# Designing a minibinder for a Thorarchaeota HTH domain-containing protein

An exposed strand poses a mixed chemical problem. Its backbone offers hydrogen bonds that need precise geometry, while the side chains around it may be oily or charged, and a binder has to accommodate both. Our target, an HTH domain-containing protein from Candidatus Thorarchaeota, presents such a site, with aromatic and aliphatic residues flanked by acids and bases.

Target sequence: MELDEIKTKTERELRYRRGRSRNYPRFKKLLAKYKEVGEPMSLEDVEKYMGVTHHTLRGYAKDLNMKMIIFTDEEGNRWLAFKEYPK

Starting 70-residue minibinder: QNSSSSSASRIKQLYRLARDMAEVSPKVLKELFGGDEGEVDVTFKEMLSIAEEYAPSEEYREQVEAIKSQ

Modelled complex:
Amino acid sequence: MELDEIKTKTERELRYRRGRSRNYPRFKKLLAKYKEVGEPMSLEDVEKYMGVTHHTLRGYAKDLNMKMIIFTDEEGNRWLAFKEYPK
Amino acid sequence: QNSSSSSASRIKQLYRLARDMAEVSPKVLKELFGGDEGEVDVTFKEMLSIAEEYAPSEEYREQVEAIKSQ
Repeated sequence: MELDEIKTKTERELRYRRGRSRNYPRFKKLLAKYKEVGEPMSLEDVEKYMGVTHHTLRGYAKDLNMKMIIFTDEEGNRWLAFKEYPK
Repeated sequence: QNSSSSSASRIKQLYRLARDMAEVSPKVLKELFGGDEGEVDVTFKEMLSIAEEYAPSEEYREQVEAIKSQ
């Protein structure tokens, strides 16, 4: 029982590390592109590109000291932008 | 990257205008970009209303009106 719980936690940690290892560098490139262009990006497109939800993206952004901003347009489509946290 | 509709074009224009305004207007910065830490979630209508109310100059007000009339 306890050994099985330890195995389960380790497997979760390894999956998280593998996912972050693939996705975090990809997110950094996405953010660099965003900073260069300065335009909101389709949230749906970003989620498809990254393979994660905006909840995970928010975590990545926080790690880079970036505030994630979501805008809803007149048709109900959501757009993603970023701004540095005020310090 | 590329807009596919007029709504996409309008939200991009409004966002850019709001960012420019926030650099010279603490109220716009606070209302649109300084909400709850970790998340800002606003509609086009809310952004437009705040930009209109707190525009820091006539030039900015005219740009907000231009977006409204599109």

All structures and effects on binding here come from prediction, so treat them as presumably sensible guesses rather than measurements.

In the starting model, the binder's first helix lies against target F71 and W79, and binder V40 to F44 run alongside target I70 to T72. A script picks mutations in the binder, and each candidate is compared with the parent sequence, the best design so far.

## A8L, F33G and F44D

With A8L, F33G and F44D, the candidate ranks far lower and has no reliable pose. In the parent, A8 touches target W79, F33 rests on target I69 and K83, and F44 lies against target D73 and E74. Glycine removes a packing surface, while aspartate would put an acid beside acids. Either could hurt.

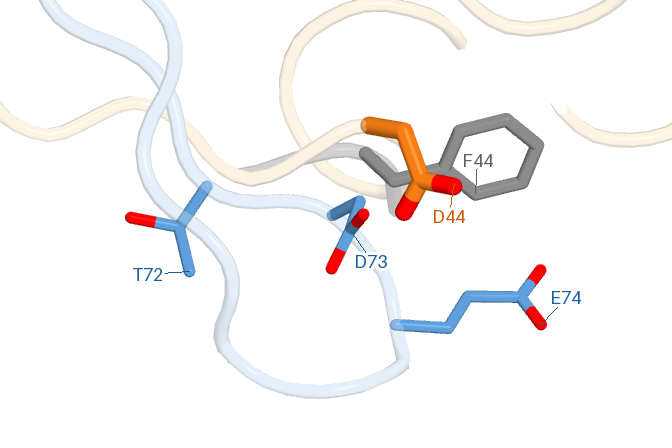
Binder F44D near target T72, D73 and E74, with the old side chain gray, the new one orange and target residues blue. Dashes in these pictures mark polar contacts in a single prediction; a bond that most other predictions lack is treated as absent in the text.

## R10H and F33D

The R10H and F33D pair comes out far behind in the prediction. The model cannot place this binder with confidence. R10 had formed a salt bridge with target E74, and a charged aspartate seems a poor substitute for F33 against the oily target I69.

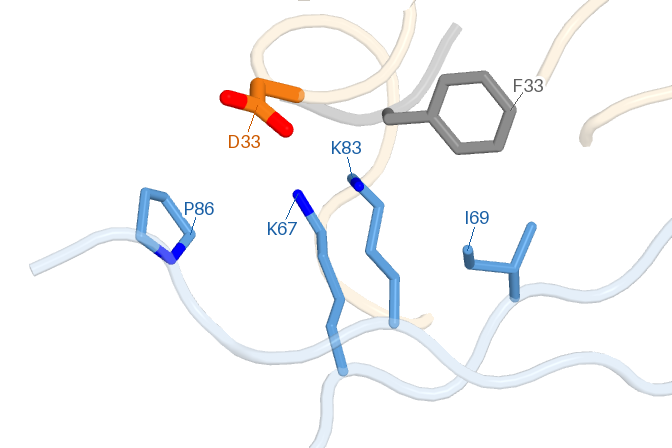
F33D overlaid on the parent's pose, with target K67, I69, K83 and P86.

## I11Q and E39V

Combining I11Q with E39V ranks much lower, leaving the binding geometry uncertain. Glutamine brings a polar amide to where I11 nestles against target F71, D73 and W79. Valine cannot reproduce the salt bridge between binder E39 and target R58.

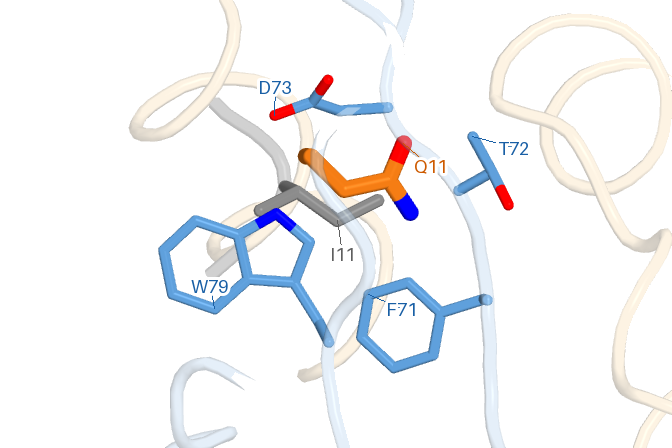
I11Q beside target F71, T72, D73 and W79.

## Y15W, G38R and F44L

Y15W, G38R and F44L fall far behind, without a trustworthy pose. Tryptophan is bulkier than Y15 and lacks its hydroxyl, the likely hydrogen-bond partner of target Y34. Arginine at binder position 38 might repel target R58, and leucine changes the surface meeting target D73 and E74.

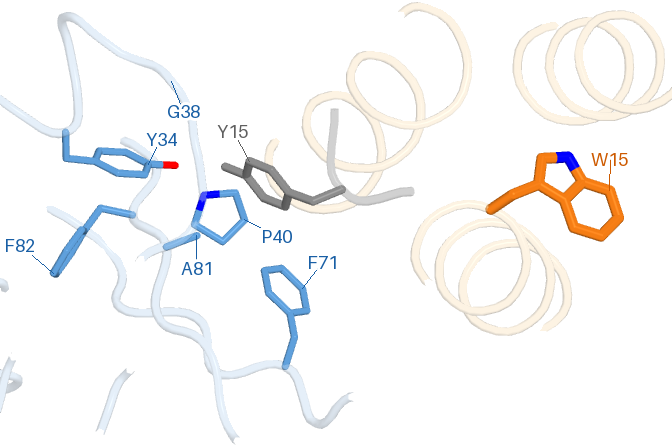
Y15W overlaid on the parent's pose, with target Y34, P40, F71 and A81.

## G35E and T43L

The candidate carrying G35E and T43L ranks lower. It adopts a different pose, in which binder position 35 loses its backbone hydrogen bond to target K67. T43 only grazed target T72, whereas L43 sits against target E13 and L14, so the added oily surface may encourage another docking arrangement.

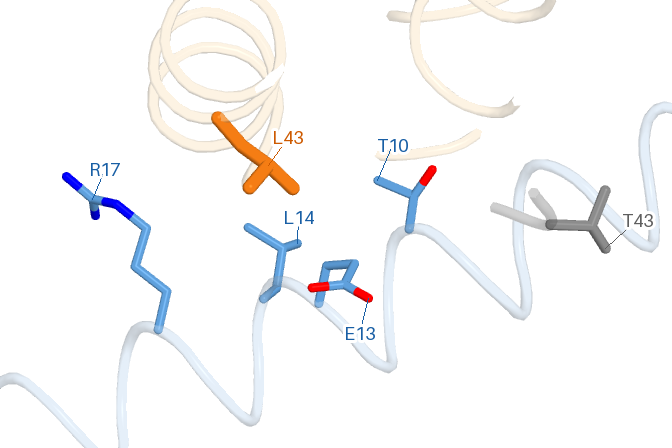
T43L near target T10, E13, L14 and R17, with the parent overlaid on the new pose.

## S7K, F33L and V40D

Together, S7K, F33L and V40D rank far lower. D40 forms salt bridges with target R58 and K67 but gives up valine's packing on target I69 and backbone pairing with target I70. L33 also leaves target I69, K7 loses target D73, and the salt bridge from binder E39 disappears. The new charge pairs apparently cannot make up for a disrupted strand.

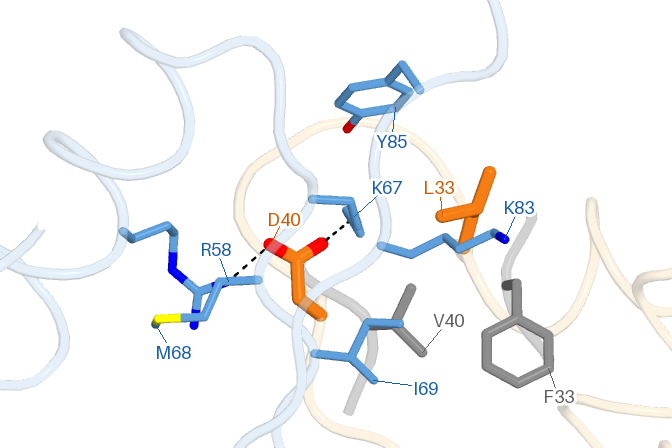
V40D and F33L among target R58, K67, I69, K83 and Y85.

## A8L and V42A

A8L with V42A comes out far behind, and no convincing pose emerges. Alanine could keep V42's backbone bonds to target I70 and T72, but it favors strands less and would cover less of target F71. Leucine may also crowd target W79.

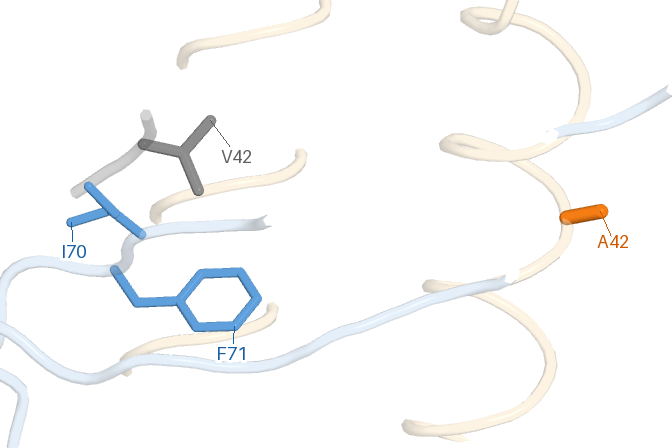
V42A overlaid on the parent's pose, with target I70 and F71.

## L29H, E39M and F44M

This candidate, with L29H, E39M and F44M, ranks lower. H29 still touches target K83. M39 packs against target R58 and I70 but cannot form a salt bridge, and M44 keeps its backbone bond to target T72 while losing target D73. Binder S7 and I11 also lose target D73, suggesting a looser fit there.

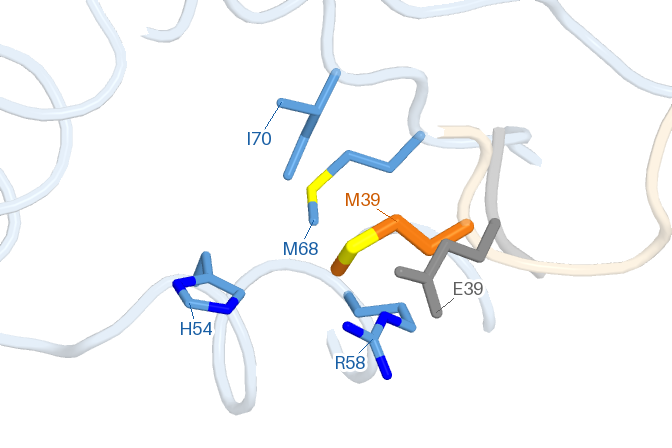
E39M near target H54, R58, M68 and I70.

## G38D and D41H

G38D and D41H come out ahead in the prediction, and the candidate becomes the parent sequence. Where glycine made a backbone bond to target R58, aspartate packs against it and forms a salt bridge with target K62. The backbones of D38 and V40 now pair with target M68, lengthening the shared sheet. H41 touches target I70 as its predecessor did. The contacts point toward D38, although the mutations are not tested separately.

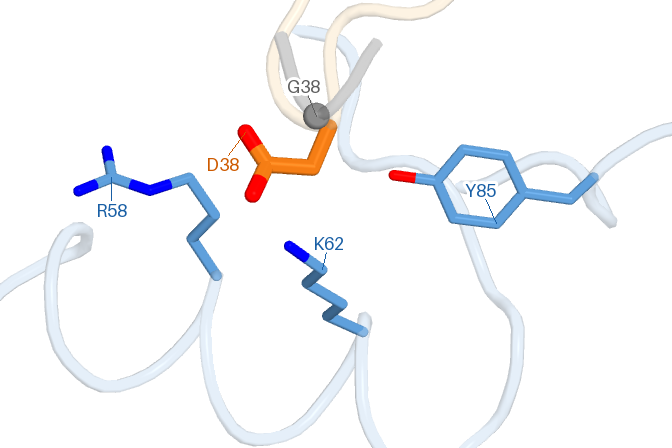
G38D with target R58, K62 and Y85.

## R10Q and D36N

Introducing R10Q and D36N sends the candidate far lower in the ranking. Neither new residue holds a stable contact. D36 only brushed target K67 and Y85, so losing R10's salt bridge to target E74 is the likelier cause. Binder I11 also slips off target D73.

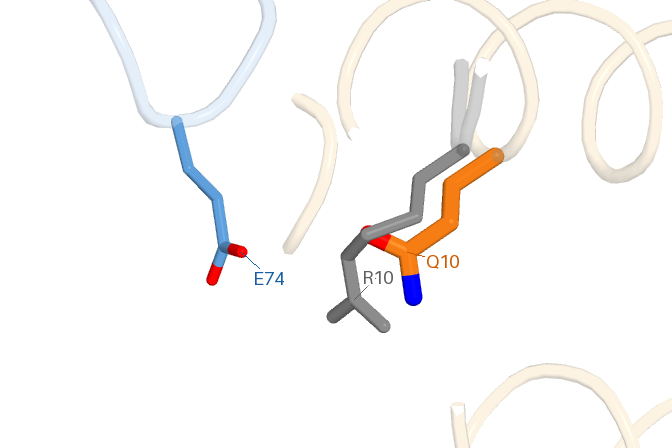
R10Q and target E74.

## R10I, F33L and V42L

R10I, F33L and V42L rank well below the parent, by a large margin. L42 preserves the strand pairing and the contact with target F71. However, I10 no longer engages target E74, and L33 trades target I69 for target P86. Even this mild swap at position 33 seems to uncover an oily spot.

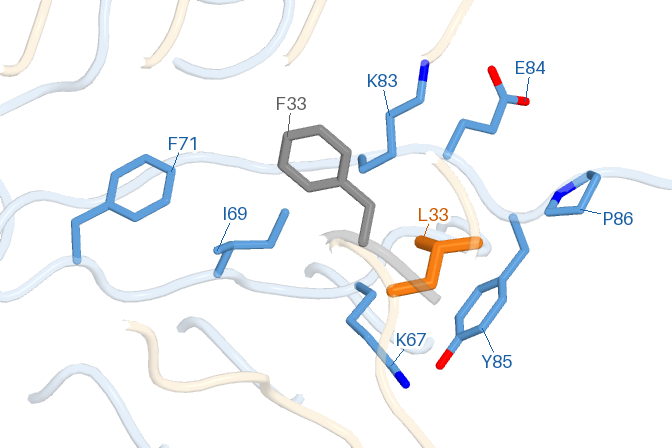
F33L among target K67, I69, F71, K83 and P86.

## E37D, F44H and M47Q

With E37D, F44H and M47Q, the prediction puts the candidate far behind. All keep their target partners, so the contacts do not explain the drop. Possibly the more polar H44 and Q47 pack less favorably, particularly Q47 against target F71.

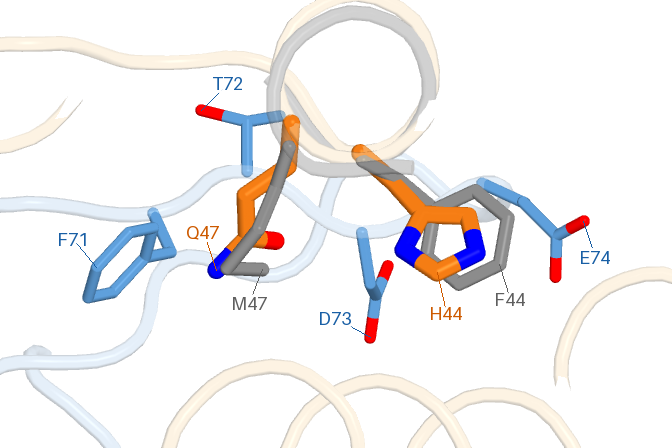
F44H and M47Q beside target F71, T72, D73 and E74.

## S7A, L32V and G35T

S7A, L32V and G35T rank higher and are carried into the parent sequence. A7 keeps serine's contacts with target D73 and E75, and alanine generally suits a helix better. V32 reaches target F71, which L32 did not steadily touch, while T35 retains the backbone bond to target K67. A steadier helix and fuller aromatic packing could both contribute.

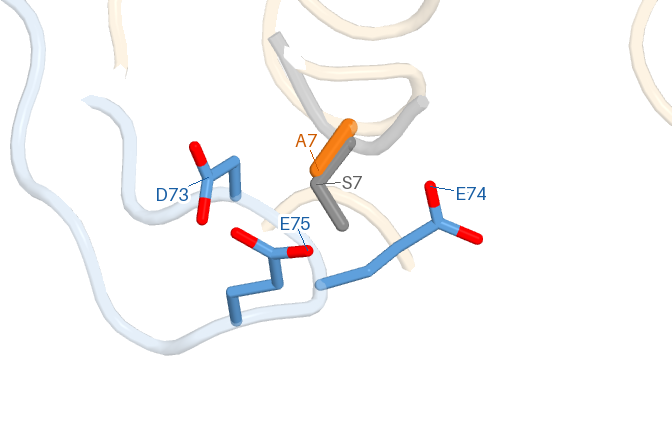
S7A near target D73, E74 and E75.

## I11R, D38Y and M47Q

The combination of I11R, D38Y and M47Q ranks far lower, with no dependable placement on the target. Arginine and glutamine put charged and polar groups where I11 and M47 covered target F71. Tyrosine cannot replace D38's salt bridge to target K62.

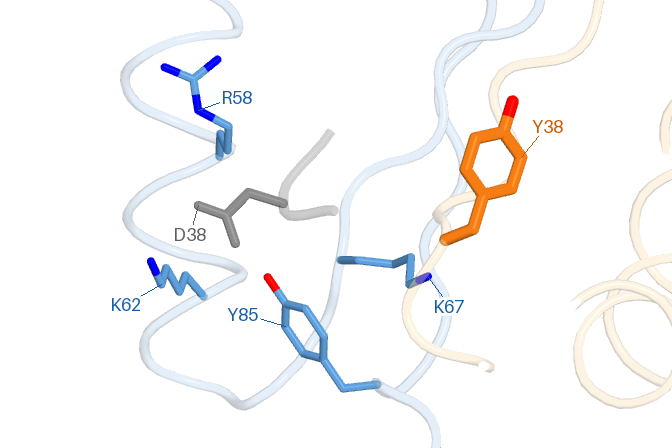
D38Y overlaid on the parent's pose, with target R58, K62, K67 and Y85.

## I11L and L29Q

Pairing I11L with L29Q comes out ahead, giving a new parent sequence. L11 keeps the contacts with target F71, D73 and W79, using an equally oily side chain that favors helices more. L29 hardly reached target K83, but Q29 hydrogen-bonds to it and leans on target P86. The backbone bonds to target K67 shift from binder G34 and T35 to E37. Either mutation could account for the gain.

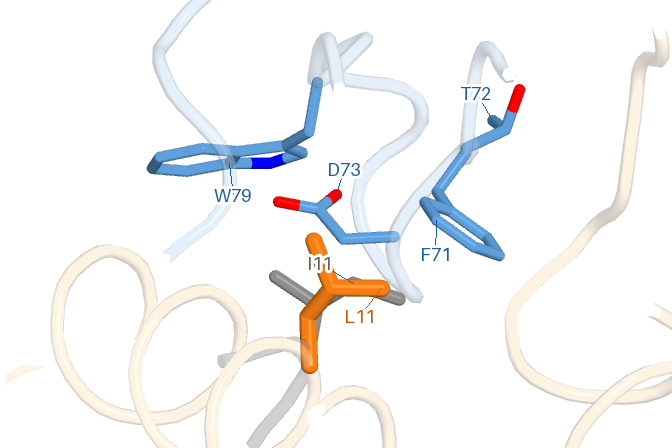
I11L against target F71, T72, D73 and W79.

## R16Y and E39V

R16Y plus E39V ranks much lower. Y16 still touches target E39, and V39 still touches target R58, but both salt bridges are gone. Packing alone appears insufficient for these charged partners.

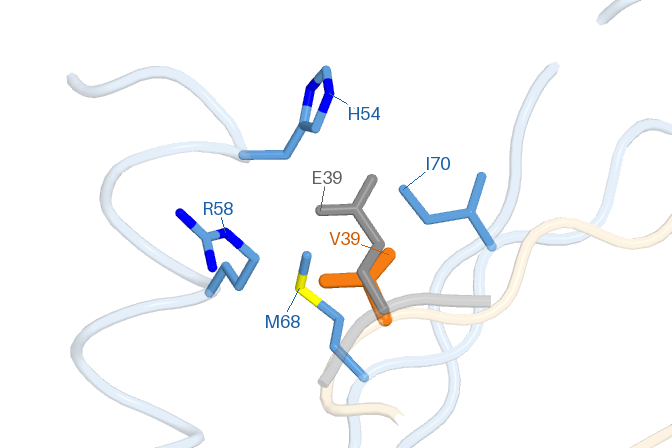
Binder E39V near target H54, R58, M68 and I70.

## R10H and E39M

The candidate with R10H and E39M comes out behind. H10 exchanges the salt bridge to target E74 for a hydrogen bond. M39 spreads across target H54, R58, M68 and I70, and binder D38 takes over the salt bridge to target R58. The compensation seems incomplete, and Q29 also loses target K83 and P86.

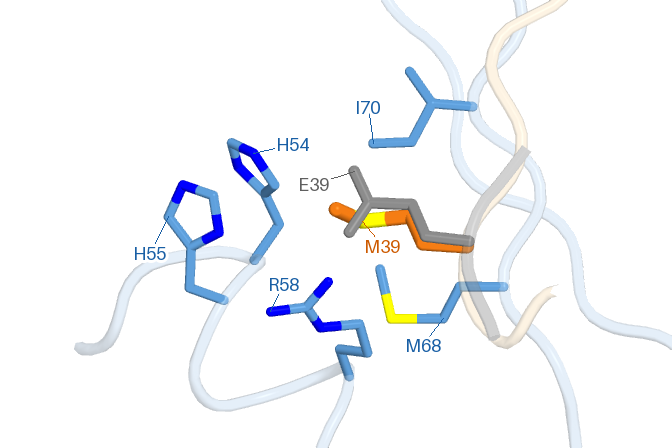
Binder E39M among target H54, H55, R58, M68 and I70.

## What the predictions favor

The best design carries S7A, I11L, L29Q, L32V, G35T, G38D and D41H. It ranks far higher than the start, with a confidently predicted interface.

Final sequence: QNSSSSAASRLKQLYRLARDMAEVSPKVQKEVFGTDEDEVHVTFKEMLSIAEEYAPSEEYREQVEAIKSQ

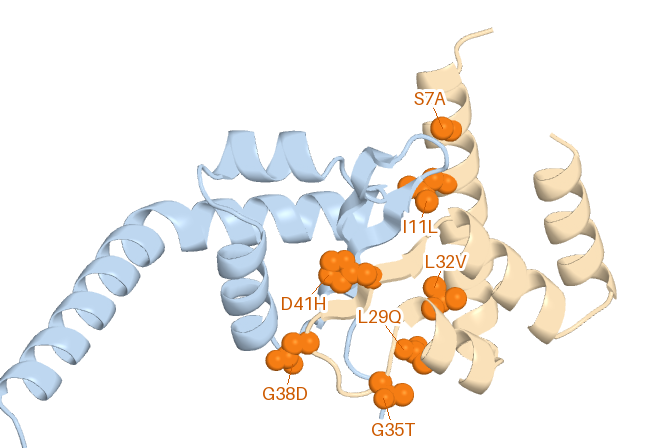
The final complex, with the target pale blue, the binder pale orange and side chains that differ from the start as orange spheres.

Every candidate changes several residues, so preferences at single positions remain inferences. The predictions favor a binder strand whose residues 38, 40, 42 and 44 pair with the backbone of target M68, I70 and T72, with valine at 40 and 42.

Around it, they favor hydrophobic packing. Binder L11, Y15, V32, V42 and M47 surround target F71, with Y15 also hydrogen-bonding to target Y34. Binder F33 covers target I69, F44 lies along target D73 and E74, and small alanines at 7 and 8 fit against target D73 and W79.

At the rim, they favor complementary partners: binder R10 for target E74, binder K12 and R16 for target E39, binder D38 and E39 for target K62 and R58, and binder Q29 for target K83.

The changes to avoid, by these predictions, are making the core polar, replacing F33 or F44, neutralizing the rim's salt bridges, and gaining a charge pair at the cost of strand pairing.